The starting design is a 79-residue minibinder that lays its third and fourth helices against the meromycolate extension acyl carrier protein from Gammaproteobacteria.

Target sequence: MNDSVIDETVASLVANLIYQVNGVLPRNIKLEDSLITDLAMDSVELIDLLMRLEEIGVTIPESDISSSLTVADIIQRVQESA

Starting design: SDEYVKELIRVLKRYGLDDEEIAKELVKILVRGLKNESPEELAKGLYRFLRKFPKKVSRERYRKILKDYKKIHKAVEAQ

Predicted starting complex, target first:
């Protein structure tokens, strides 16, 4: 039930990774944004994000990769790995 | 077109992808991406590739290949 609690440090880290990948400014990123449909990540940008996450020890399951994958989902996975 | 496939092969050679089986697998995935595969399906293919060959393809080399591929993909979409 702690999955709805957002660690601001993790949220900032994830927002900065997204910014590094496709240039969307952190202040324009909402937790409910889909990476593909709302943030308009193409497949190259998405895999770049996934590789950056793996570099910090976070693996997104392949089954989670879909148009419904959100910023909040990424933050949750990072928090679970801490 | 065949010119974009040739350019893709040049990208792989540029970054020294020496293992023929690994190169064939990556070319197959990237060529499908040029044929209007959905963003999620291409990302899954690339992610599966990365996980299948973690010791054979450095992340830095993979990132460089994909950066150049993105330029090719954008050129195909502009046609």
């Amino acid at each position: 039930m702690n999955d709805s609690v957002i660690d601001e440090t993790v949220a900032s880290l994830v927002a900065n990774l997204i910014y590094q990948v496709n240039g969307v400014l952190p202040r324009n990123i909402k937790l409910e944004d889909s990476l593909i449909t709302d943030l308009a990540m193409d497949s190259v940008e998405l895999i770049d994000l996934l590789m950056r996450l793996e570099e910090i020890g976070v693996t997104i399951p392949e089954s989670d990769i879909s148009s419904s994958l959100t910023v909040a989902d990424i933050i949750q996975r990072v928090q679970e790995s801490a | 077109s065949d010119e974009y496939v040739k350019e893709l092969i040049r990208v792989l050679k540029r970054y020294g992808l020496d293992d023929e089986e690994i190169a064939k697998e990556l070319v197959k995935i990237l060529v499908r991406g040029l044929k209007n595969e959905s963003p999620e399906e291409l990302a899954k293919g690339l992610y599966r590739f990365l996980r299948k060959f973690p010791k054979k393809v450095s992340r830095e080399r993979y990132r460089k290949i994909l950066k150049d591929y993105k330029k090719i993909h954008k050129a195909v979409e502009a046609q």

On helix 3, the binder's Leu42, Ala43, Leu46, Tyr47 and Leu50 cover a largely nonpolar strip of the target that includes Ser43, Leu46, Ile47, Leu50 and Met51. The binder's Arg48 pairs with target Glu62. From helix 4, Tyr62 rests on target Met51, while Arg59, Arg63 and Lys70 form salt bridges with acidic target side chains.

All structures and binding outcomes here are computed predictions, with no experimental measurement behind them. Each mutant is made from, and compared with, the best design so far, called the reference.

Taken alone, L42F may well make the binder hold the target far more tightly. Both the leucine and the phenylalanine lie against target Ser43, and with the ring in place the binder's Leu46 also reaches that serine and the backbone of its Pro39 hydrogen-bonds to it. The larger side chain plausibly helps helix 3 settle around this spot. The mutant becomes the reference.

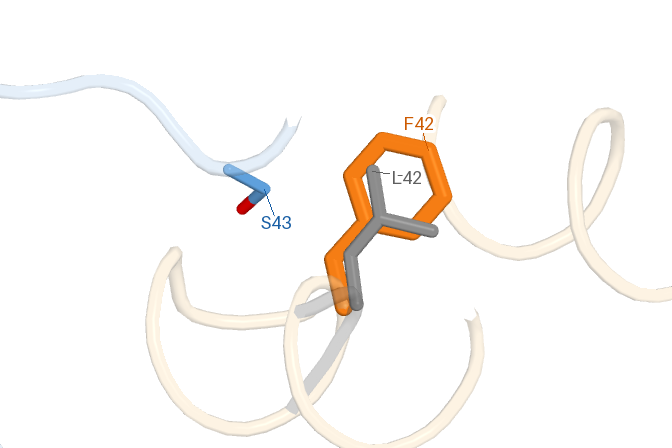
L42F beside target Ser43, with the old side chain in gray, the new one in orange and the target in blue. Dashes in these pictures mark polar contacts in a single prediction; the text goes by what most predictions agree on, which may be fewer bonds.

The K70Q edit is predicted to leave the binder much less able to bind. Lys70, on helix 4, forms salt bridges with target Asp42 and Glu45 and leans on Val44. Glutamine keeps the Val44 contact and hydrogen-bonds to Asp42, but loses Glu45. A neutral amide seems a poor substitute for a positive charge between carboxylates.

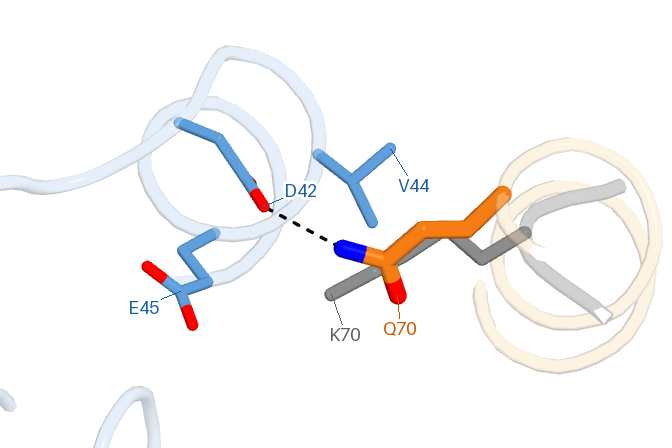
K70Q with target Asp42, Val44 and Glu45.

For Y62L, the prediction is a gain in affinity. Leucine touches target Met51 just as the tyrosine did, while contacts shift over on helix 3: the binder's Glu40 picks up target Ile36, its Ala43 trades target Ser43 for Leu46, and the Pro39 hydrogen bond gives way to simple contact. A more compact side chain may let the helices seat better, though the contacts do not settle this. The reference now carries L42F/Y62L.

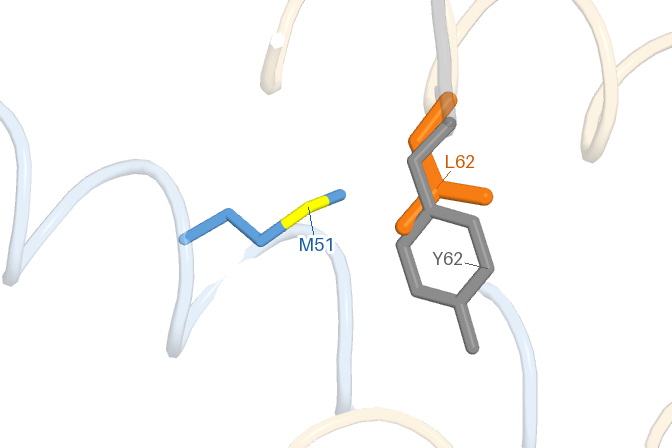
Y62L next to target Met51.

With L50F, the modelled grip on the target is far worse. The binder's Leu50, on helix 3, lies against target Met51, and the phenylalanine extends to Glu54 as well. The binder's Arg59 loses its salt bridge to that glutamate and ends up near the like-charged target Arg52. The ring probably crowds a place where a charge pair had formed.

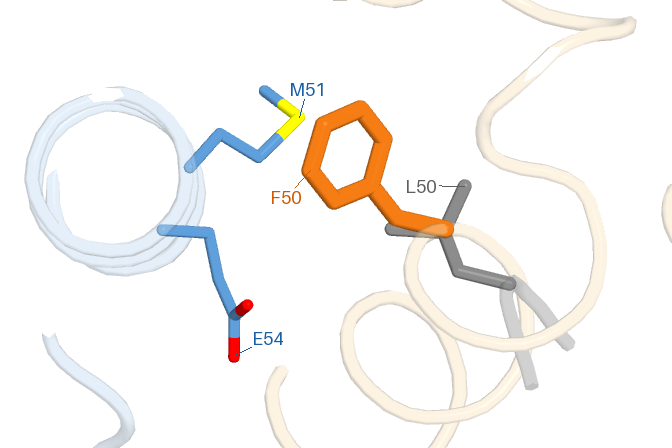
L50F with target Met51 and Glu54.

The K70V mutant may well bind far less tightly than the reference. Valine keeps the contact with target Val44, but is short and uncharged, so the salt bridges to Asp42 and Glu45 disappear. Together with the glutamine result, this suggests that touching Val44 is not enough.

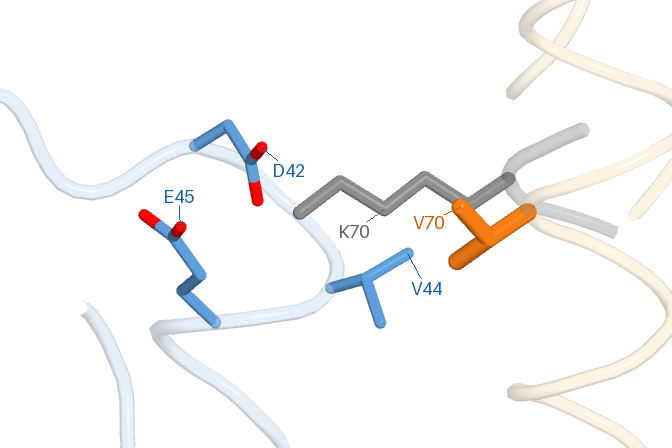
K70V with target Asp42, Val44 and Glu45.

P39E is expected to leave the binder much less able to hold the target. Pro39, on helix 3, nestles against target Ile36, Asp42 and Ser43. Glutamate adds hydrogen bonds to Ser43, but gives up Ile36 and brings a negative charge beside Asp42. The binder's neighboring Glu40 also loses target Ile36 and Ile65. The new bonds apparently cannot pay for the lost nonpolar contact and the likely repulsion.

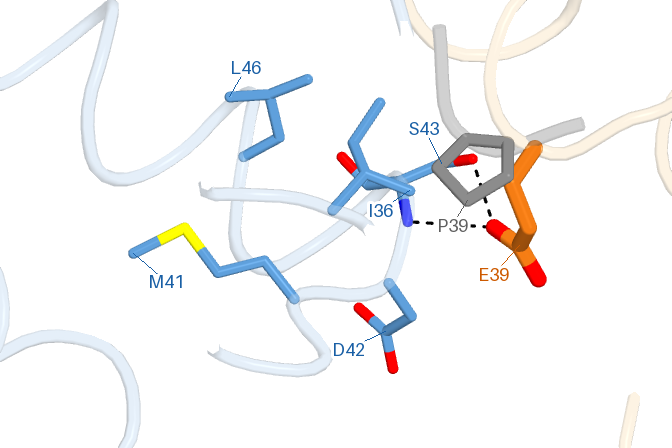
P39E among target Ile36, Asp42 and Ser43.

R48L brings a large predicted loss of affinity. Leucine still touches target Glu62, but cannot form the salt bridge that the arginine makes from helix 3. No other contact changes, so the charge pair is the likely cause.

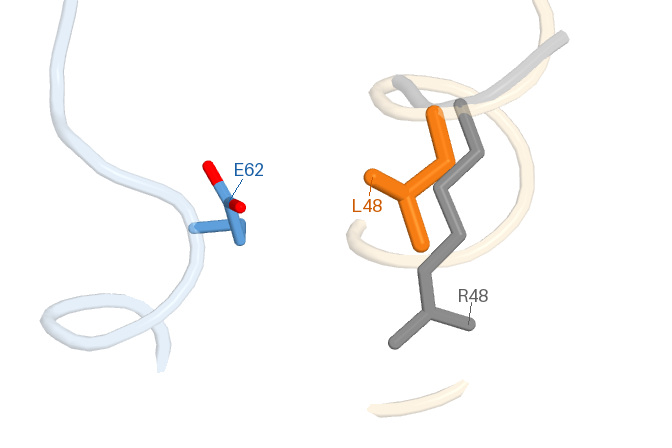
R48L facing target Glu62.

With R63L, the binder's computed hold is far weaker. Arg63, on helix 4, pairs with target Asp48 and Glu55, although it also sits close to the positive Arg52. Leucine merely touches Asp48, and the binder's Arg59 leaves target Glu54 to pair with that aspartate. The attraction to the acids evidently outweighs any repulsion between Arg63 and target Arg52.

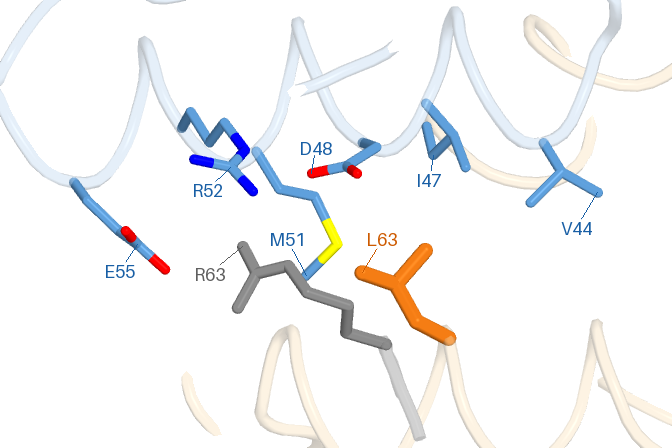
R63L with target Asp48, Arg52 and Glu55.

On its own, P39T may well loosen binding. Threonine keeps the proline's contacts with target Ile36, Asp42 and Ser43 and adds a backbone hydrogen bond to the serine, while the binder's Glu40 slips off Ile36. The penalty is smaller than for glutamate, as might be expected of a compact, neutral residue. Proline's rigid ring may position this end of the helix better than either.

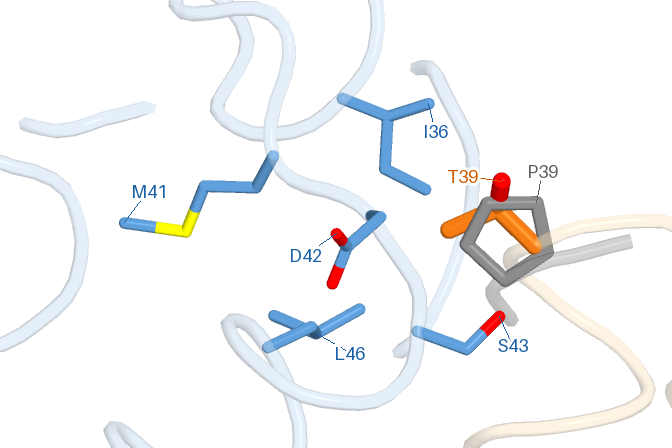
P39T among target Ile36, Asp42 and Ser43.

R51H is predicted to leave the binder about as able to bind as before. In the reference, Arg51 on helix 3 forms a salt bridge with target Glu54. Histidine touches and hydrogen-bonds to the same residue, which the binder's Arg59 also still pairs with, and that may be why the change is tolerated. The reference keeps its arginine.

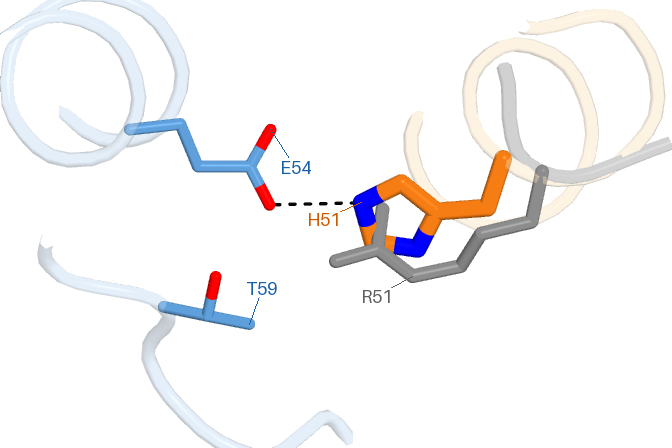
R51H near target Glu54 and Thr59.

For A43S, predicted affinity falls. The binder's Ala43, on helix 3, sits against target Leu46 and Ile47, and serine touches the same residues. Its hydroxyl gains no hydrogen bond to the target, so the likely cost is that of placing a polar group among nonpolar ones.

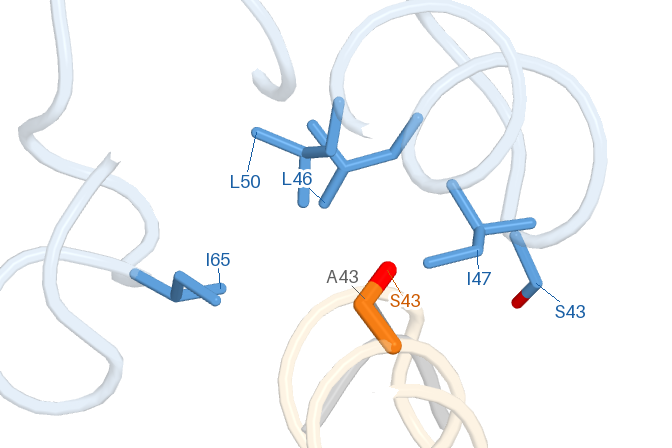
A43S against target Leu46 and Ile47.

With A43Y, the binder is expected to grip the target far worse. Tyrosine spreads over target Ile36, Asp42, Ser43, Leu46 and Ile65 and hydrogen-bonds to the Ser43 backbone. However, it loses target Ile47, the binder's Pro39 and Glu40 both come off Ile36, and Pro39 also leaves Ser43. The ring appears to displace its neighbors. Read with the serine result, this points to a site that suits something both small and nonpolar.

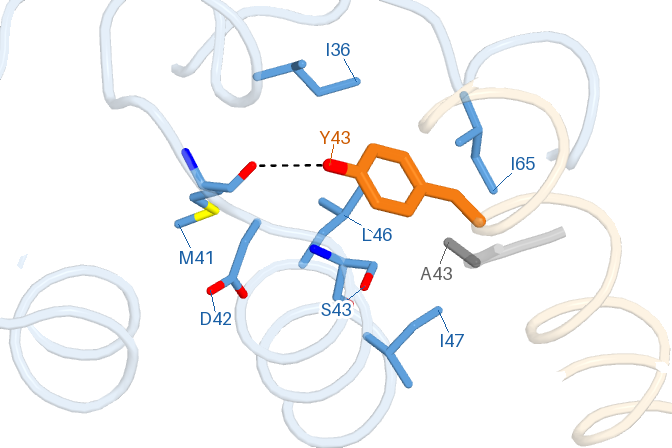
A43Y among target Ile36, Asp42, Ser43, Leu46, Ile47 and Ile65.

The L66P mutant may well bind far more weakly than the reference. Leu66 only grazes target Val44, Ile47 and Met51, yet with proline there the complex cannot be modelled reliably. Proline lacks the backbone NH needed within a helix, so it could distort helix 4, which carries Arg63 and Lys70 on either side of it.

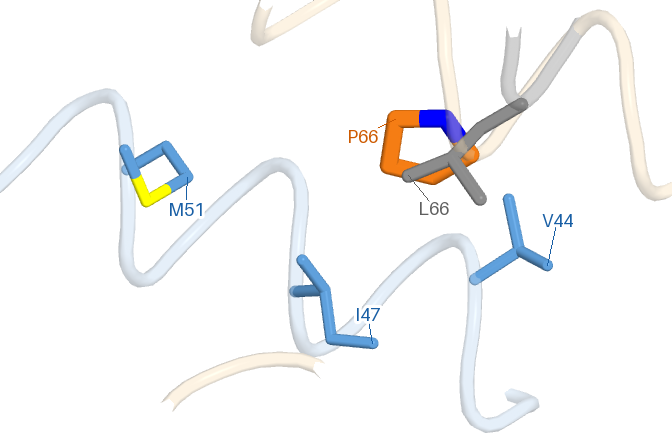
L66P near target Val44, Ile47 and Met51.

R63E is predicted to leave the binder far less able to bind. No trustworthy arrangement of the complex emerges, so there are no new contacts to read. The edit puts a negative charge where the arginine paired with target Asp48 and Glu55, presumably turning attraction into repulsion.

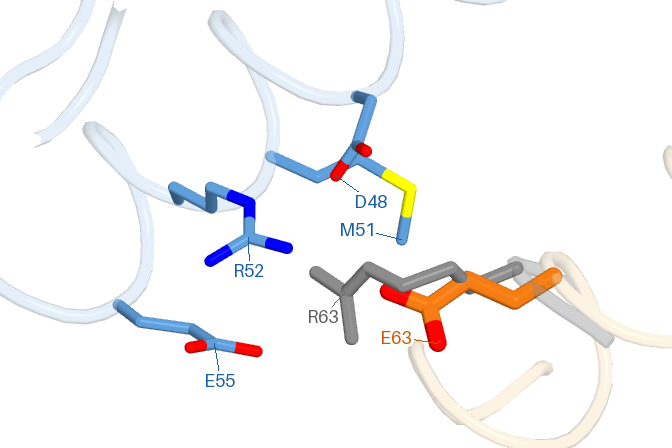
R63E with target Asp48, Arg52 and Glu55.

For R63N, the computed loss of affinity is large. Asparagine just brushes target Asp48, and the salt bridges from this position are gone. As with leucine, the binder's Arg59 pairs with Asp48 and comes near target Arg52, without rescuing the result. Nonpolar, acidic and neutral polar replacements all fall short, which argues for a long, positive side chain.

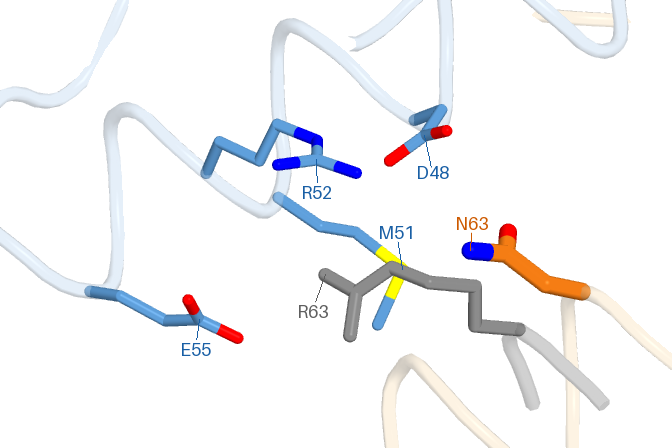
R63N with target Asp48, Arg52 and Glu55.

With K70I, the predicted grip is again far worse. The model cannot place this mutant on the target with any confidence. Isoleucine might suit target Val44, but like valine it offers nothing to Asp42 and Glu45. What every replacement tried here lacks is the lysine's charge.

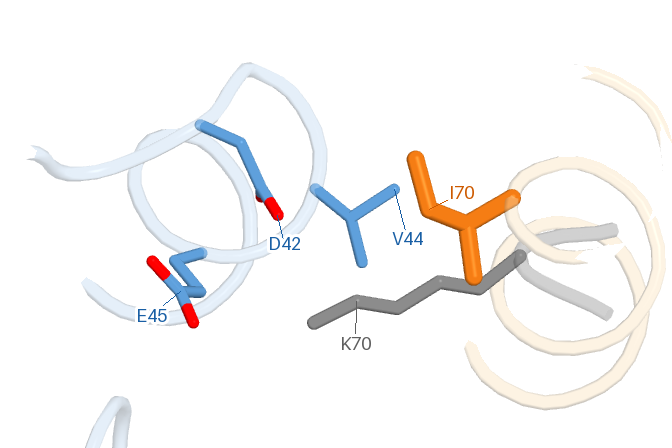
K70I with target Asp42, Val44 and Glu45.

By itself, L62M may well weaken binding greatly. Methionine meets target Met51 as the leucine does, and the contacts do not explain the drop. Since leucine also outperforms tyrosine, its compact, branched shape may matter. The binder's Tyr47 gains a hydrogen bond to target Glu54 here, but that bond turns up in many weaker mutants and is a poor guide to the outcome.

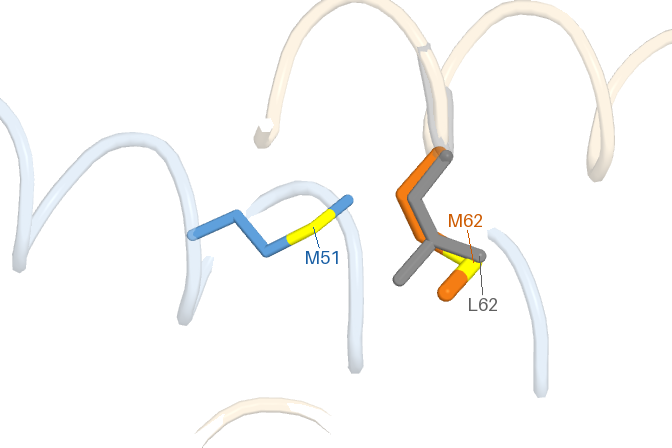
L62M next to target Met51.

L66M is expected to leave the binder much less able to bind. Methionine makes firmer contact with target Val44 than the leucine did, while the binder's Ala43 loses target Leu46 and its Arg48 lies less closely against Glu62. Methionine suits a helix, so the backbone distortion suspected for proline is an unlikely cause. Leucine may help hold the binder's helices in position despite its light contact with the target.

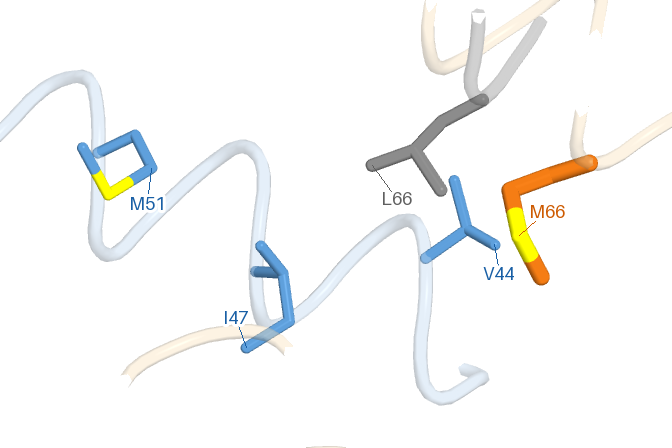
L66M near target Val44, Ile47 and Met51.

E40R gives a large predicted drop in affinity. Glu40, on helix 3, lies against target Ile36, Ile65 and Ser66. Arginine keeps Ile65 and Ser66 but loses Ile36, as does the binder's adjacent Pro39, and it forms no salt bridge in return. A positive charge seems to help on this acidic target only where it finds a partner.

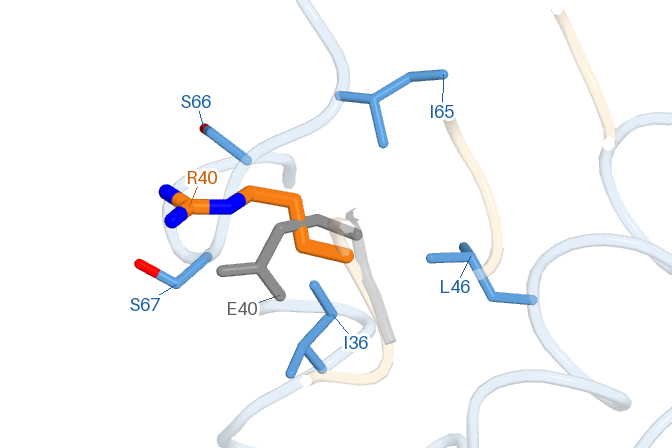
E40R with target Ile36, Ile65 and Ser66.

The best design overall is L42F/Y62L, which is predicted to bind far better than the starting design and has a confidently modelled interface.

Final design: SDEYVKELIRVLKRYGLDDEEIAKELVKILVRGLKNESPEEFAKGLYRFLRKFPKKVSRERLRKILKDYKKIHKAVEAQ

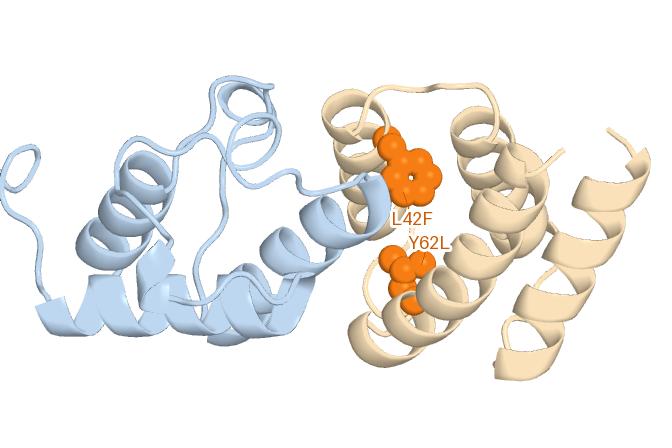
The whole final complex, with the target in pale blue, the binder in pale orange and the side chains changed by L42F/Y62L as orange spheres.

The predictions favor a binder that covers the target's nonpolar strip with closely fitted side chains. That means phenylalanine at binder position 42 against target Ser43, a small nonpolar residue at 43 against Leu46 and Ile47, and leucines at 50 and 62 on Met51, with another at 66. The binder's Pro39 and Glu40 are best kept where they can reach target Ile36. Its Lys44, Leu46, Tyr47, Arg59 and Tyr69 also line the interface, but their importance is untested.

Around that strip, the predictions favor long, positive side chains aimed at particular target acids: Arg48 at Glu62, Arg63 at Asp48 and Glu55, and Lys70 at Asp42 and Glu45. Binder position 51 is more forgiving, accepting arginine or histidine beside target Glu54.

They weigh against removing or reversing the charges at binder positions 48, 63 and 70, and against an acid at 39, arginine at 40, a hydroxyl at 43, aromatic bulk at 43 or 50, methionine at 62 or 66, and proline at 66. In these models, an added contact or hydrogen bond is seldom worth having if it comes at the cost of an existing salt bridge or a snug nonpolar fit.